A protein surface made largely of leucines, prolines and aromatic rings gives a binder few charges to pair with and few hydrogen bonds to steer by. Recognition has to come mostly from shape, with nonpolar side chains fitting closely enough to exclude water. That was the problem posed by a patch of helices and loops on a carboxylesterase type B domain-containing protein from Rotaria.

Target sequence: MYSSASFPLKPLITGTMAEEGLAYVHGVLNTPLSYPAYLLVGPILFGTKFPAILLRFPQSPFTADMRPFLVKLVTQWVFACPTRFLARNTAAYSYVFGYPLRTMGLTDAGDCEAHACHGYELPFLFQAFWSYFDNNDQYISKTMATYWTNFAKSGNPNNPVKVPLTWPKLTSKSDKYLYFQNPVQIITNYLKDECDFWDSIGY

The starting design, a 72-residue minibinder, faced the patch with its beta strands: MKEYKRKDDDSIILVAIRGDDMYILPAEYLKDEKKFYIYVVSTDNDLTLKEYTVKDKEELDKFIDDFIEEVR

Modelled complex:
Amino acid sequence: MYSSASFPLKPLITGTMAEEGLAYVHGVLNTPLSYPAYLLVGPILFGTKFPAILLRFPQSPFTADMRPFLVKLVTQWVFACPTRFLARNTAAYSYVFGYPLRTMGLTDAGDCEAHACHGYELPFLFQAFWSYFDNNDQYISKTMATYWTNFAKSGNPNNPVKVPLTWPKLTSKSDKYLYFQNPVQIITNYLKDECDFWDSIGY
Amino acid sequence: MKEYKRKDDDSIILVAIRGDDMYILPAEYLKDEKKFYIYVVSTDNDLTLKEYTVKDKEELDKFIDDFIEEVR
């Protein structure tokens, strides 16, 4: 787990995909997960934290497939909420990447096709599918590349090349993220209530 | 031993932790079947799940009382 004392005081970009847990959950559980099966998976995955999770995020026993909910839990616990903890302790530039990747048949994405799964920001950042991208895809890809190359040049994603929005640092007082979607937005308090819970039980 | 529970008219989640063992009892009323469904998850020895039904709130309360006594 993260320790605030061990992090450098240099500029940092950090962030998460909106659906970080999707490939992981669907890769391990490739069929719908029933509620009783979820009750068995919970203790295995979360150990002694599972009772607190069950009480905080109760779900109907009539839920036909618990995997979408489990994707949210994994996204929060493994990725989004620890990343928020790091960002608050380092005043990082923080993002959420929600724009879906359509692979156009170039790779087999499985259940991640047209989703914002773990690692699916990389084709946009490196413009790897540029000739197959539509105008919206190209906009997201160019925008991300501009922020990152600015950061590489100056330590600040907002300079020297003009960006569509000023990307602020995340602090516990402001809790602002750059949200990669069309259009690109600043969002506030992304998963705040959920992450406050995860912070309270520890990672 | 720690007990945590959440309760409303048609549902309850009872949780008990005893050392490294956990016991979880979610129960909910099924309108279509006019009875409570109860799951009991235990990590005592092996991870197990058992299912039960009871016809009404009175029987549910008795089931819960018996469960609490057994876990003590």

All structures and outcomes here were predicted computationally, and none has been tested by experiment. Each variant carried one swap in the binder and was compared with the baseline, the leading design at that point.

## Reversing a charge

The swap p.Glu28Lys was disfavored by the calculation. Both side chains, on the binder's third strand, lay against the target's Pro61 and Phe62. Elsewhere, binder Ile24 gained target Leu54 while binder Met22 lost target Thr48. Lysine's positive charge or length may have suited this loop poorly, but the contacts did not settle it.

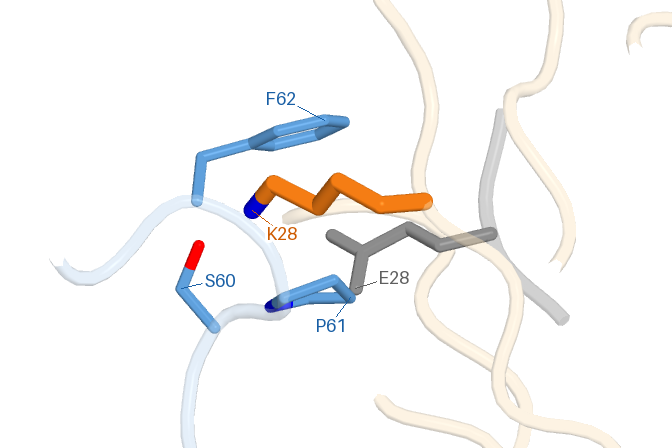
The p.Glu28Lys swap near target Ser60, Pro61 and Phe62, with the old side chain gray, the new one orange and target residues blue. In every panel, a dashed line is a polar contact in that particular model; the text counts only contacts that most of the models share.

## A ring on the fourth strand

With p.Val41Phe, the design came out behind in the prediction. Valine had rested against the target's helical Leu39, whereas the phenylalanine variant could not be placed with confidence. The ring may have been too bulky for that spot.

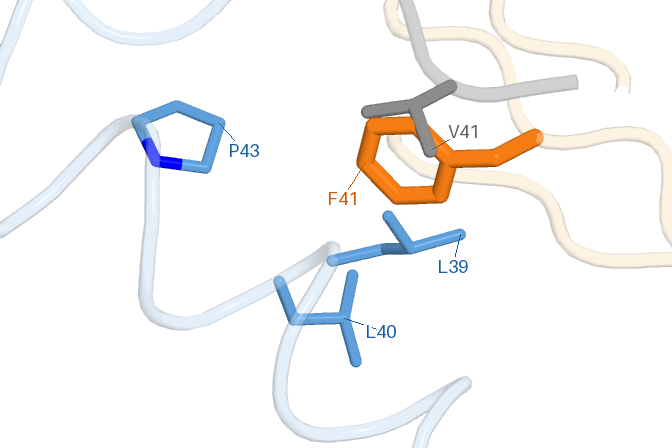
The p.Val41Phe swap with target Leu39, Leu40 and Pro43.

## Lysine for proline

The calculation strongly disfavored p.Pro26Lys. The third-strand proline had touched target Leu39, and with lysine the binding arrangement became uncertain. A long, charged side chain against a nonpolar helix would plausibly lose water without finding a partner in return.

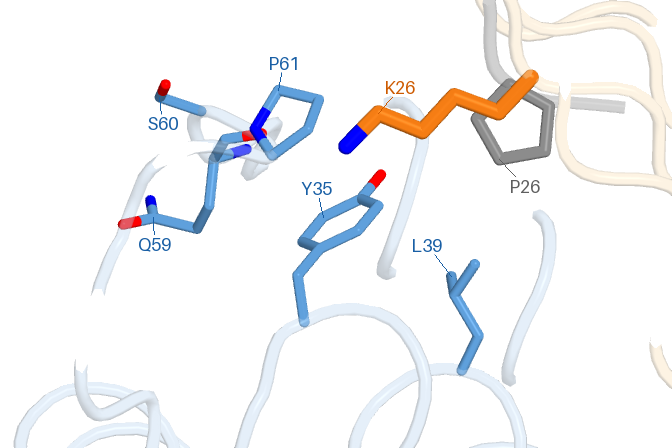
The p.Pro26Lys variant overlaid on the earlier design's pose, with target Tyr35, Leu39, Gln59, Ser60 and Pro61.

## Serine for leucine

The swap p.Leu30Ser was expected to enhance affinity by a wide margin, and it became the baseline. Like leucine, serine touched target Phe62 from the third strand. Nearby, binder Glu28 gained contact and a hydrogen bond with target Ser60, although binder Met22 lost target Thr48. The smaller side chain perhaps let the strand settle more comfortably against the loop.

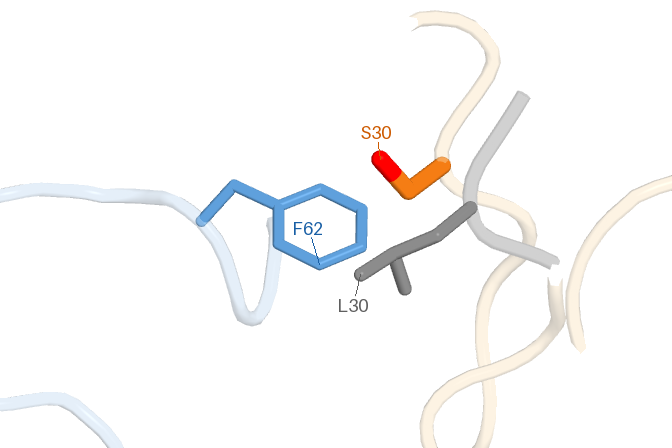
The p.Leu30Ser swap beside target Phe62.

## One positive charge for another

On the first strand, p.Arg6Lys was predicted to be neutral and was not kept. Arginine had reached target Leu55 and Pro58, and lysine retained only Pro58. Binder Met22 and Ile24 picked up target Thr48 and Pro51, respectively, possibly offsetting the loss.

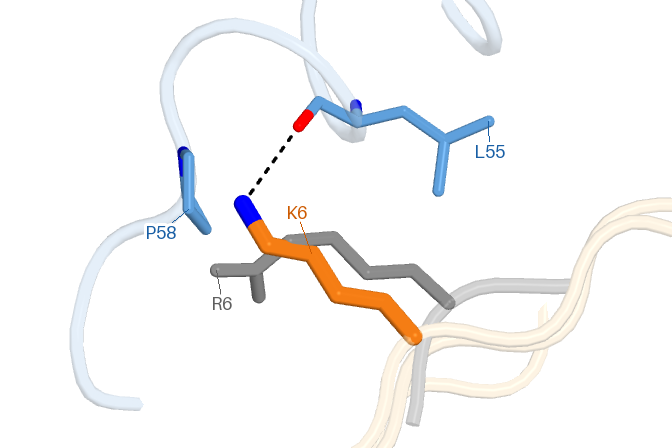
The p.Arg6Lys swap with target Leu55 and Pro58.

## Shortening a loop side chain

The p.Leu47Val variant came out level with the baseline, which stayed. Leucine had spanned target Leu40, Pro43 and Ile44, but the shorter valine missed Ile44. Among other shifts, binder Thr43 met target Pro43. Valine apparently preserved enough of the nonpolar cover.

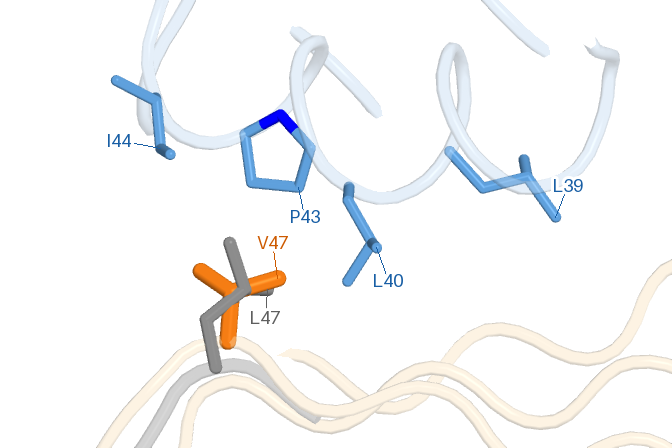
The p.Leu47Val swap with target Leu39, Leu40, Pro43 and Ile44.

## Methionine on the second strand

The swap p.Val15Met was expected to hurt. Methionine touched the same target residues as valine, Pro51 and Leu55, while binder Glu28 lost some contact with target Ser60. Those changes explained little, though a compact, branched residue may fit here better than a long, flexible one.

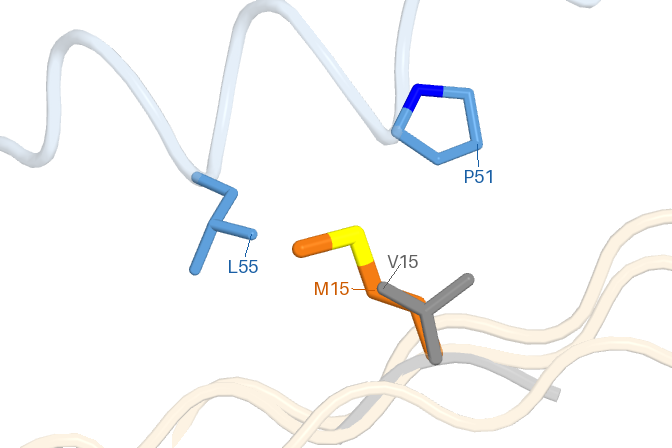
The p.Val15Met swap against target Pro51 and Leu55.

## Valine for proline

The calculation favored p.Pro26Val, which joined Ser30 in the baseline. Valine met target Tyr35 and Leu39, as proline had in the preceding baseline. Along the sheet, binder Ile17, Met22 and Ile24 gained target Pro51, Thr48 and Leu54, respectively. Binder Tyr39 lost target Pro61, and binder Glu28 let go of target Ser60, hydrogen bond included.

Valine favors strands and supplies the backbone NH that proline lacks, so it may have improved how the sheet sat. Unlike lysine, it also kept the position compact and nonpolar.

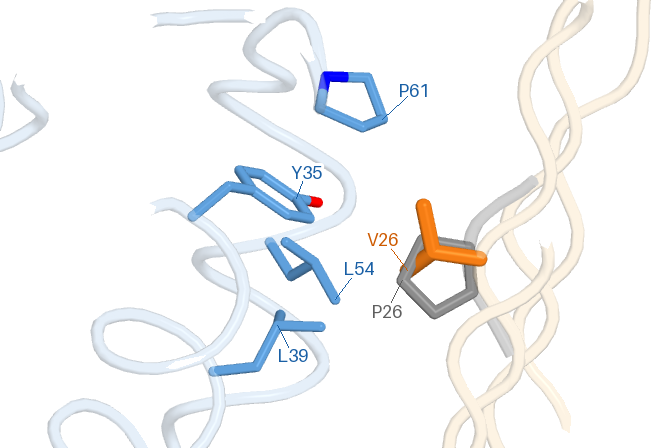
The p.Pro26Val swap with target Tyr35, Leu39, Leu54 and Pro61.

## Histidine on the second strand

The prediction was essentially unchanged by p.Ser11His, so serine stayed. Histidine reached target Pro61, where serine had made no lasting contact, and the hydrogen bond from binder Glu28 to target Ser60 returned. Its return without benefit suggested that this bond was not decisive.

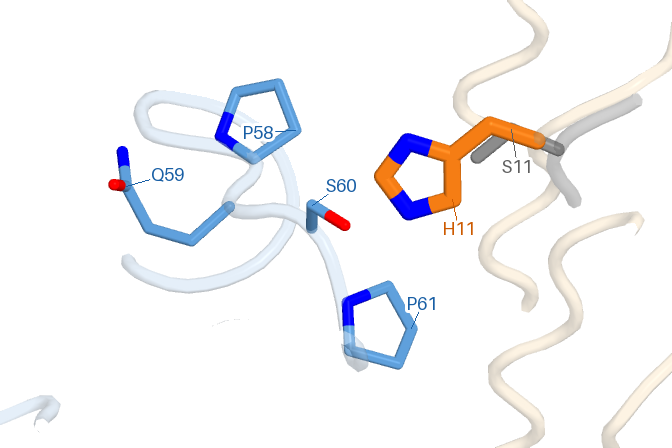
The p.Ser11His swap near target Pro58, Gln59, Ser60 and Pro61.

## Leucine at position 7

The first-strand swap p.Lys7Leu was expected neither to help nor to hurt and was set aside. Neither residue consistently touched the target, although binder Tyr39 regained target Pro61. The added nonpolar surface apparently had nothing to cover.

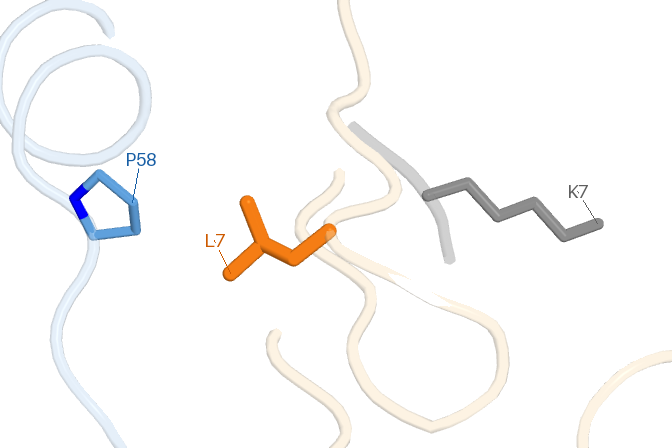
The p.Lys7Leu swap near target Pro58, with the old binder overlaid on the new pose.

## Branching at position 22

No clear change in affinity was predicted for p.Met22Ile, and methionine remained. It had stretched from the third strand to target Pro43, Thr48 and Pro51. Isoleucine gave up Pro43 but held the others, which seemed sufficient.

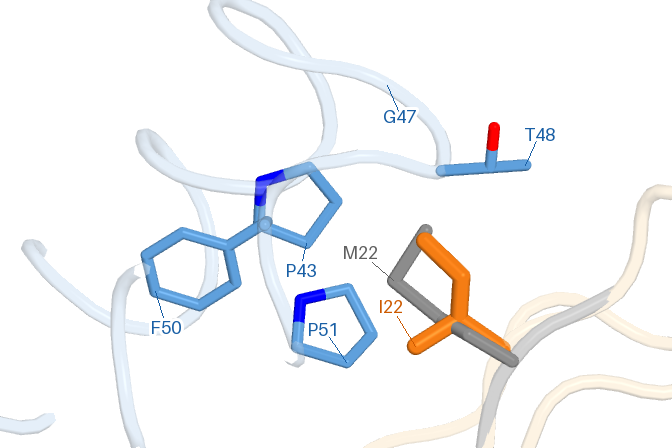
The p.Met22Ile swap with target Pro43, Gly47, Thr48, Phe50 and Pro51.

## Valine at position 35

The calculation was indifferent to p.Lys35Val, leaving the baseline in place. This fourth-strand position stayed clear of the target with either residue, which probably made its charge unimportant. Binder Met22 added a contact with target Phe50, to no evident effect.

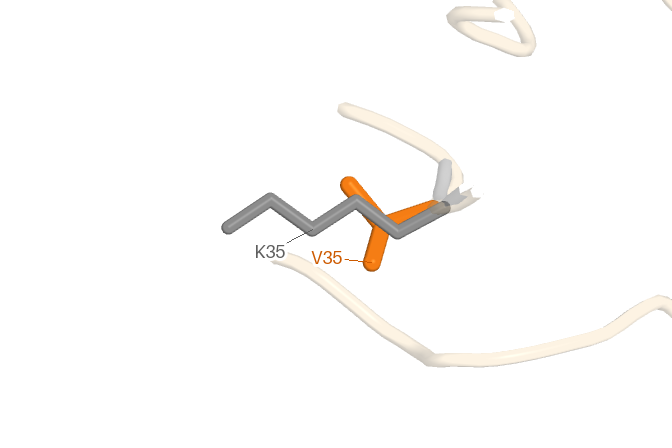
The p.Lys35Val swap, with no target residue near enough to draw.

## Near the amino terminus

The p.Lys2Leu variant came out about even and was not adopted. Neither lysine nor leucine engaged the target from this end of the first strand. Binder Lys5 did gain target Leu55, apparently too small an addition to matter.

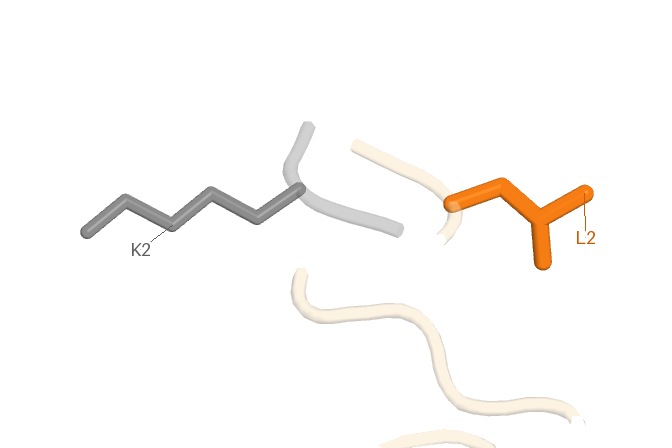
The p.Lys2Leu swap, with the old binder overlaid on the new pose and no target residue in range.

## Glycine in the loop

Removing a side chain with p.Asp46Gly was predicted to be neutral, and aspartate was retained. Neither residue had a persistent target partner, and other contacts held. The binder's loop seemed to tolerate the extra flexibility.

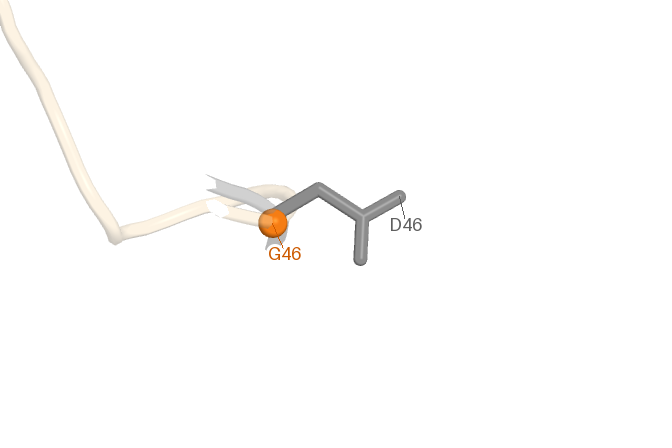
The p.Asp46Gly swap, with no target residue close enough to show.

## Alanine at position 28

The swap p.Glu28Ala made no appreciable difference to the calculation and was not carried forward. Alanine still touched target Pro61 and Phe62, and binder Arg6 gained target Ser60. The negative charge therefore looked dispensable. Lysine's earlier setback, on a different baseline, probably reflected what lysine added more than the loss of glutamate.

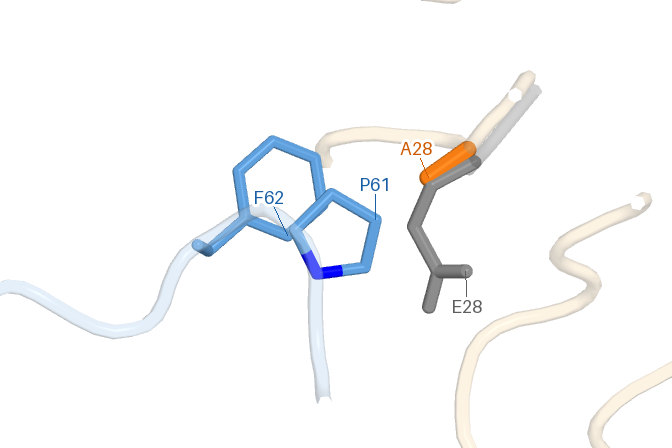
The p.Glu28Ala swap beside target Pro61 and Phe62.

## A longer acid in the loop

With p.Asp46Glu, predicted affinity stayed about the same, as did the baseline. The longer acid found no regular target contact either, though binder Met22 gained target Phe50. As with glycine, the result suggested that this side chain contributed little to recognition.

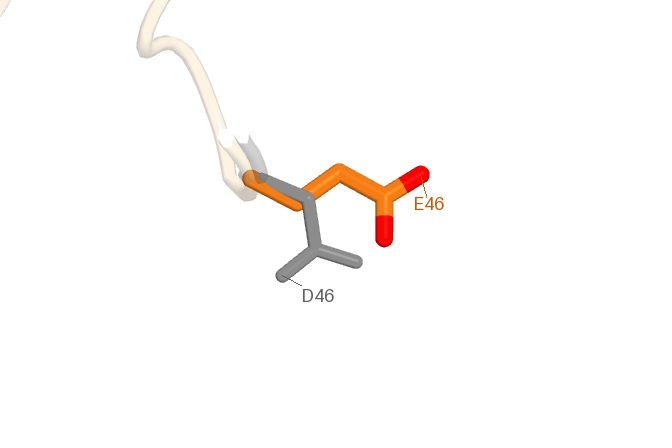
The p.Asp46Glu swap, with no target residue within drawing distance.

## A ring at position 22

The p.Met22Tyr variant came out neither ahead nor behind in the prediction and was not kept. Tyrosine retained target Pro43 and Pro51, traded Thr48 for Phe50, and hydrogen-bonded to the backbone of target Gly47. Binder Asp20 gained target Thr48, while binder Ile17 lost target Pro51. The gains and losses may simply have balanced.

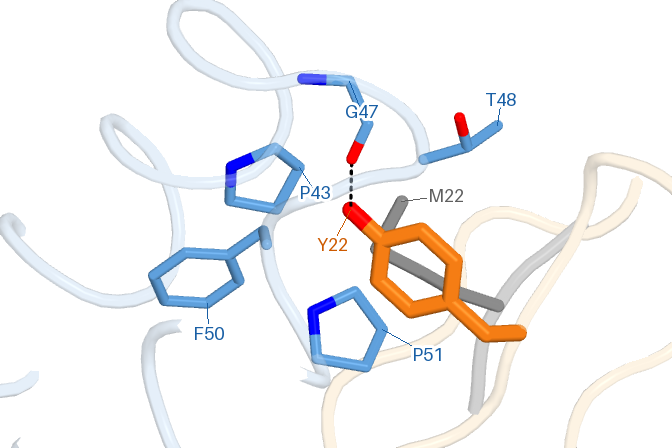
The p.Met22Tyr swap with target Pro43, Gly47, Thr48, Phe50 and Pro51.

## What this target wants

The best design carried p.Pro26Val/p.Leu30Ser. It came out far ahead of the start in the prediction, with a confidently modelled interface.

Final sequence: MKEYKRKDDDSIILVAIRGDDMYILVAEYSKDEKKFYIYVVSTDNDLTLKEYTVKDKEELDKFIDDFIEEVR

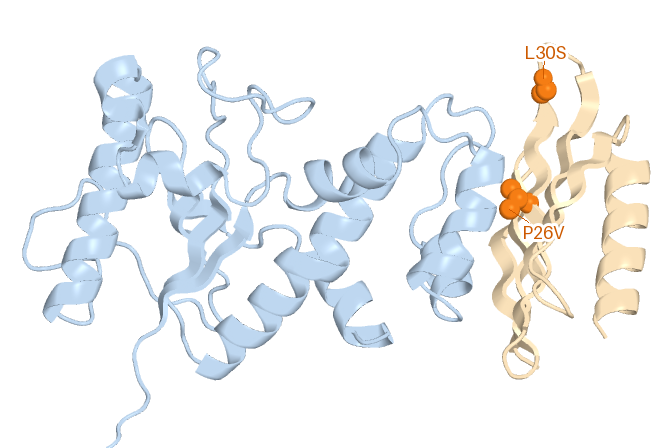
The whole final complex, with the target pale blue, the binder pale orange and side chains that differ from the start as orange spheres.

The predictions favored a largely nonpolar sheet laid across the target's helices. Binder Val26, Tyr39, Val41, Leu47 and Leu49 together covered the target helix running from Tyr35 to Ile44. Binder Tyr4, Ile13, Val15, Ile17, Met22 and Ile24 covered the target stretch from Thr48 to Pro58, while binder Glu28, Ser30 and Tyr37 met the target loop at Pro61 and Phe62. Several of these binder positions were never varied, so their preferences remain untested.

Among those that were, the calculation preferred compact, branched valine at binder positions 15, 26 and 41, and small serine over leucine at 30. It accepted methionine, isoleucine or tyrosine at 22, leucine or valine at 47, and glutamate or alanine at 28. Swaps away from the interface and extra hydrogen bonds brought no clear predicted gain. The predictions argued against lysine at 26 or 28, methionine at 15 and phenylalanine at 41, suggesting that a binder should keep positive charge and excess bulk out of these contact positions.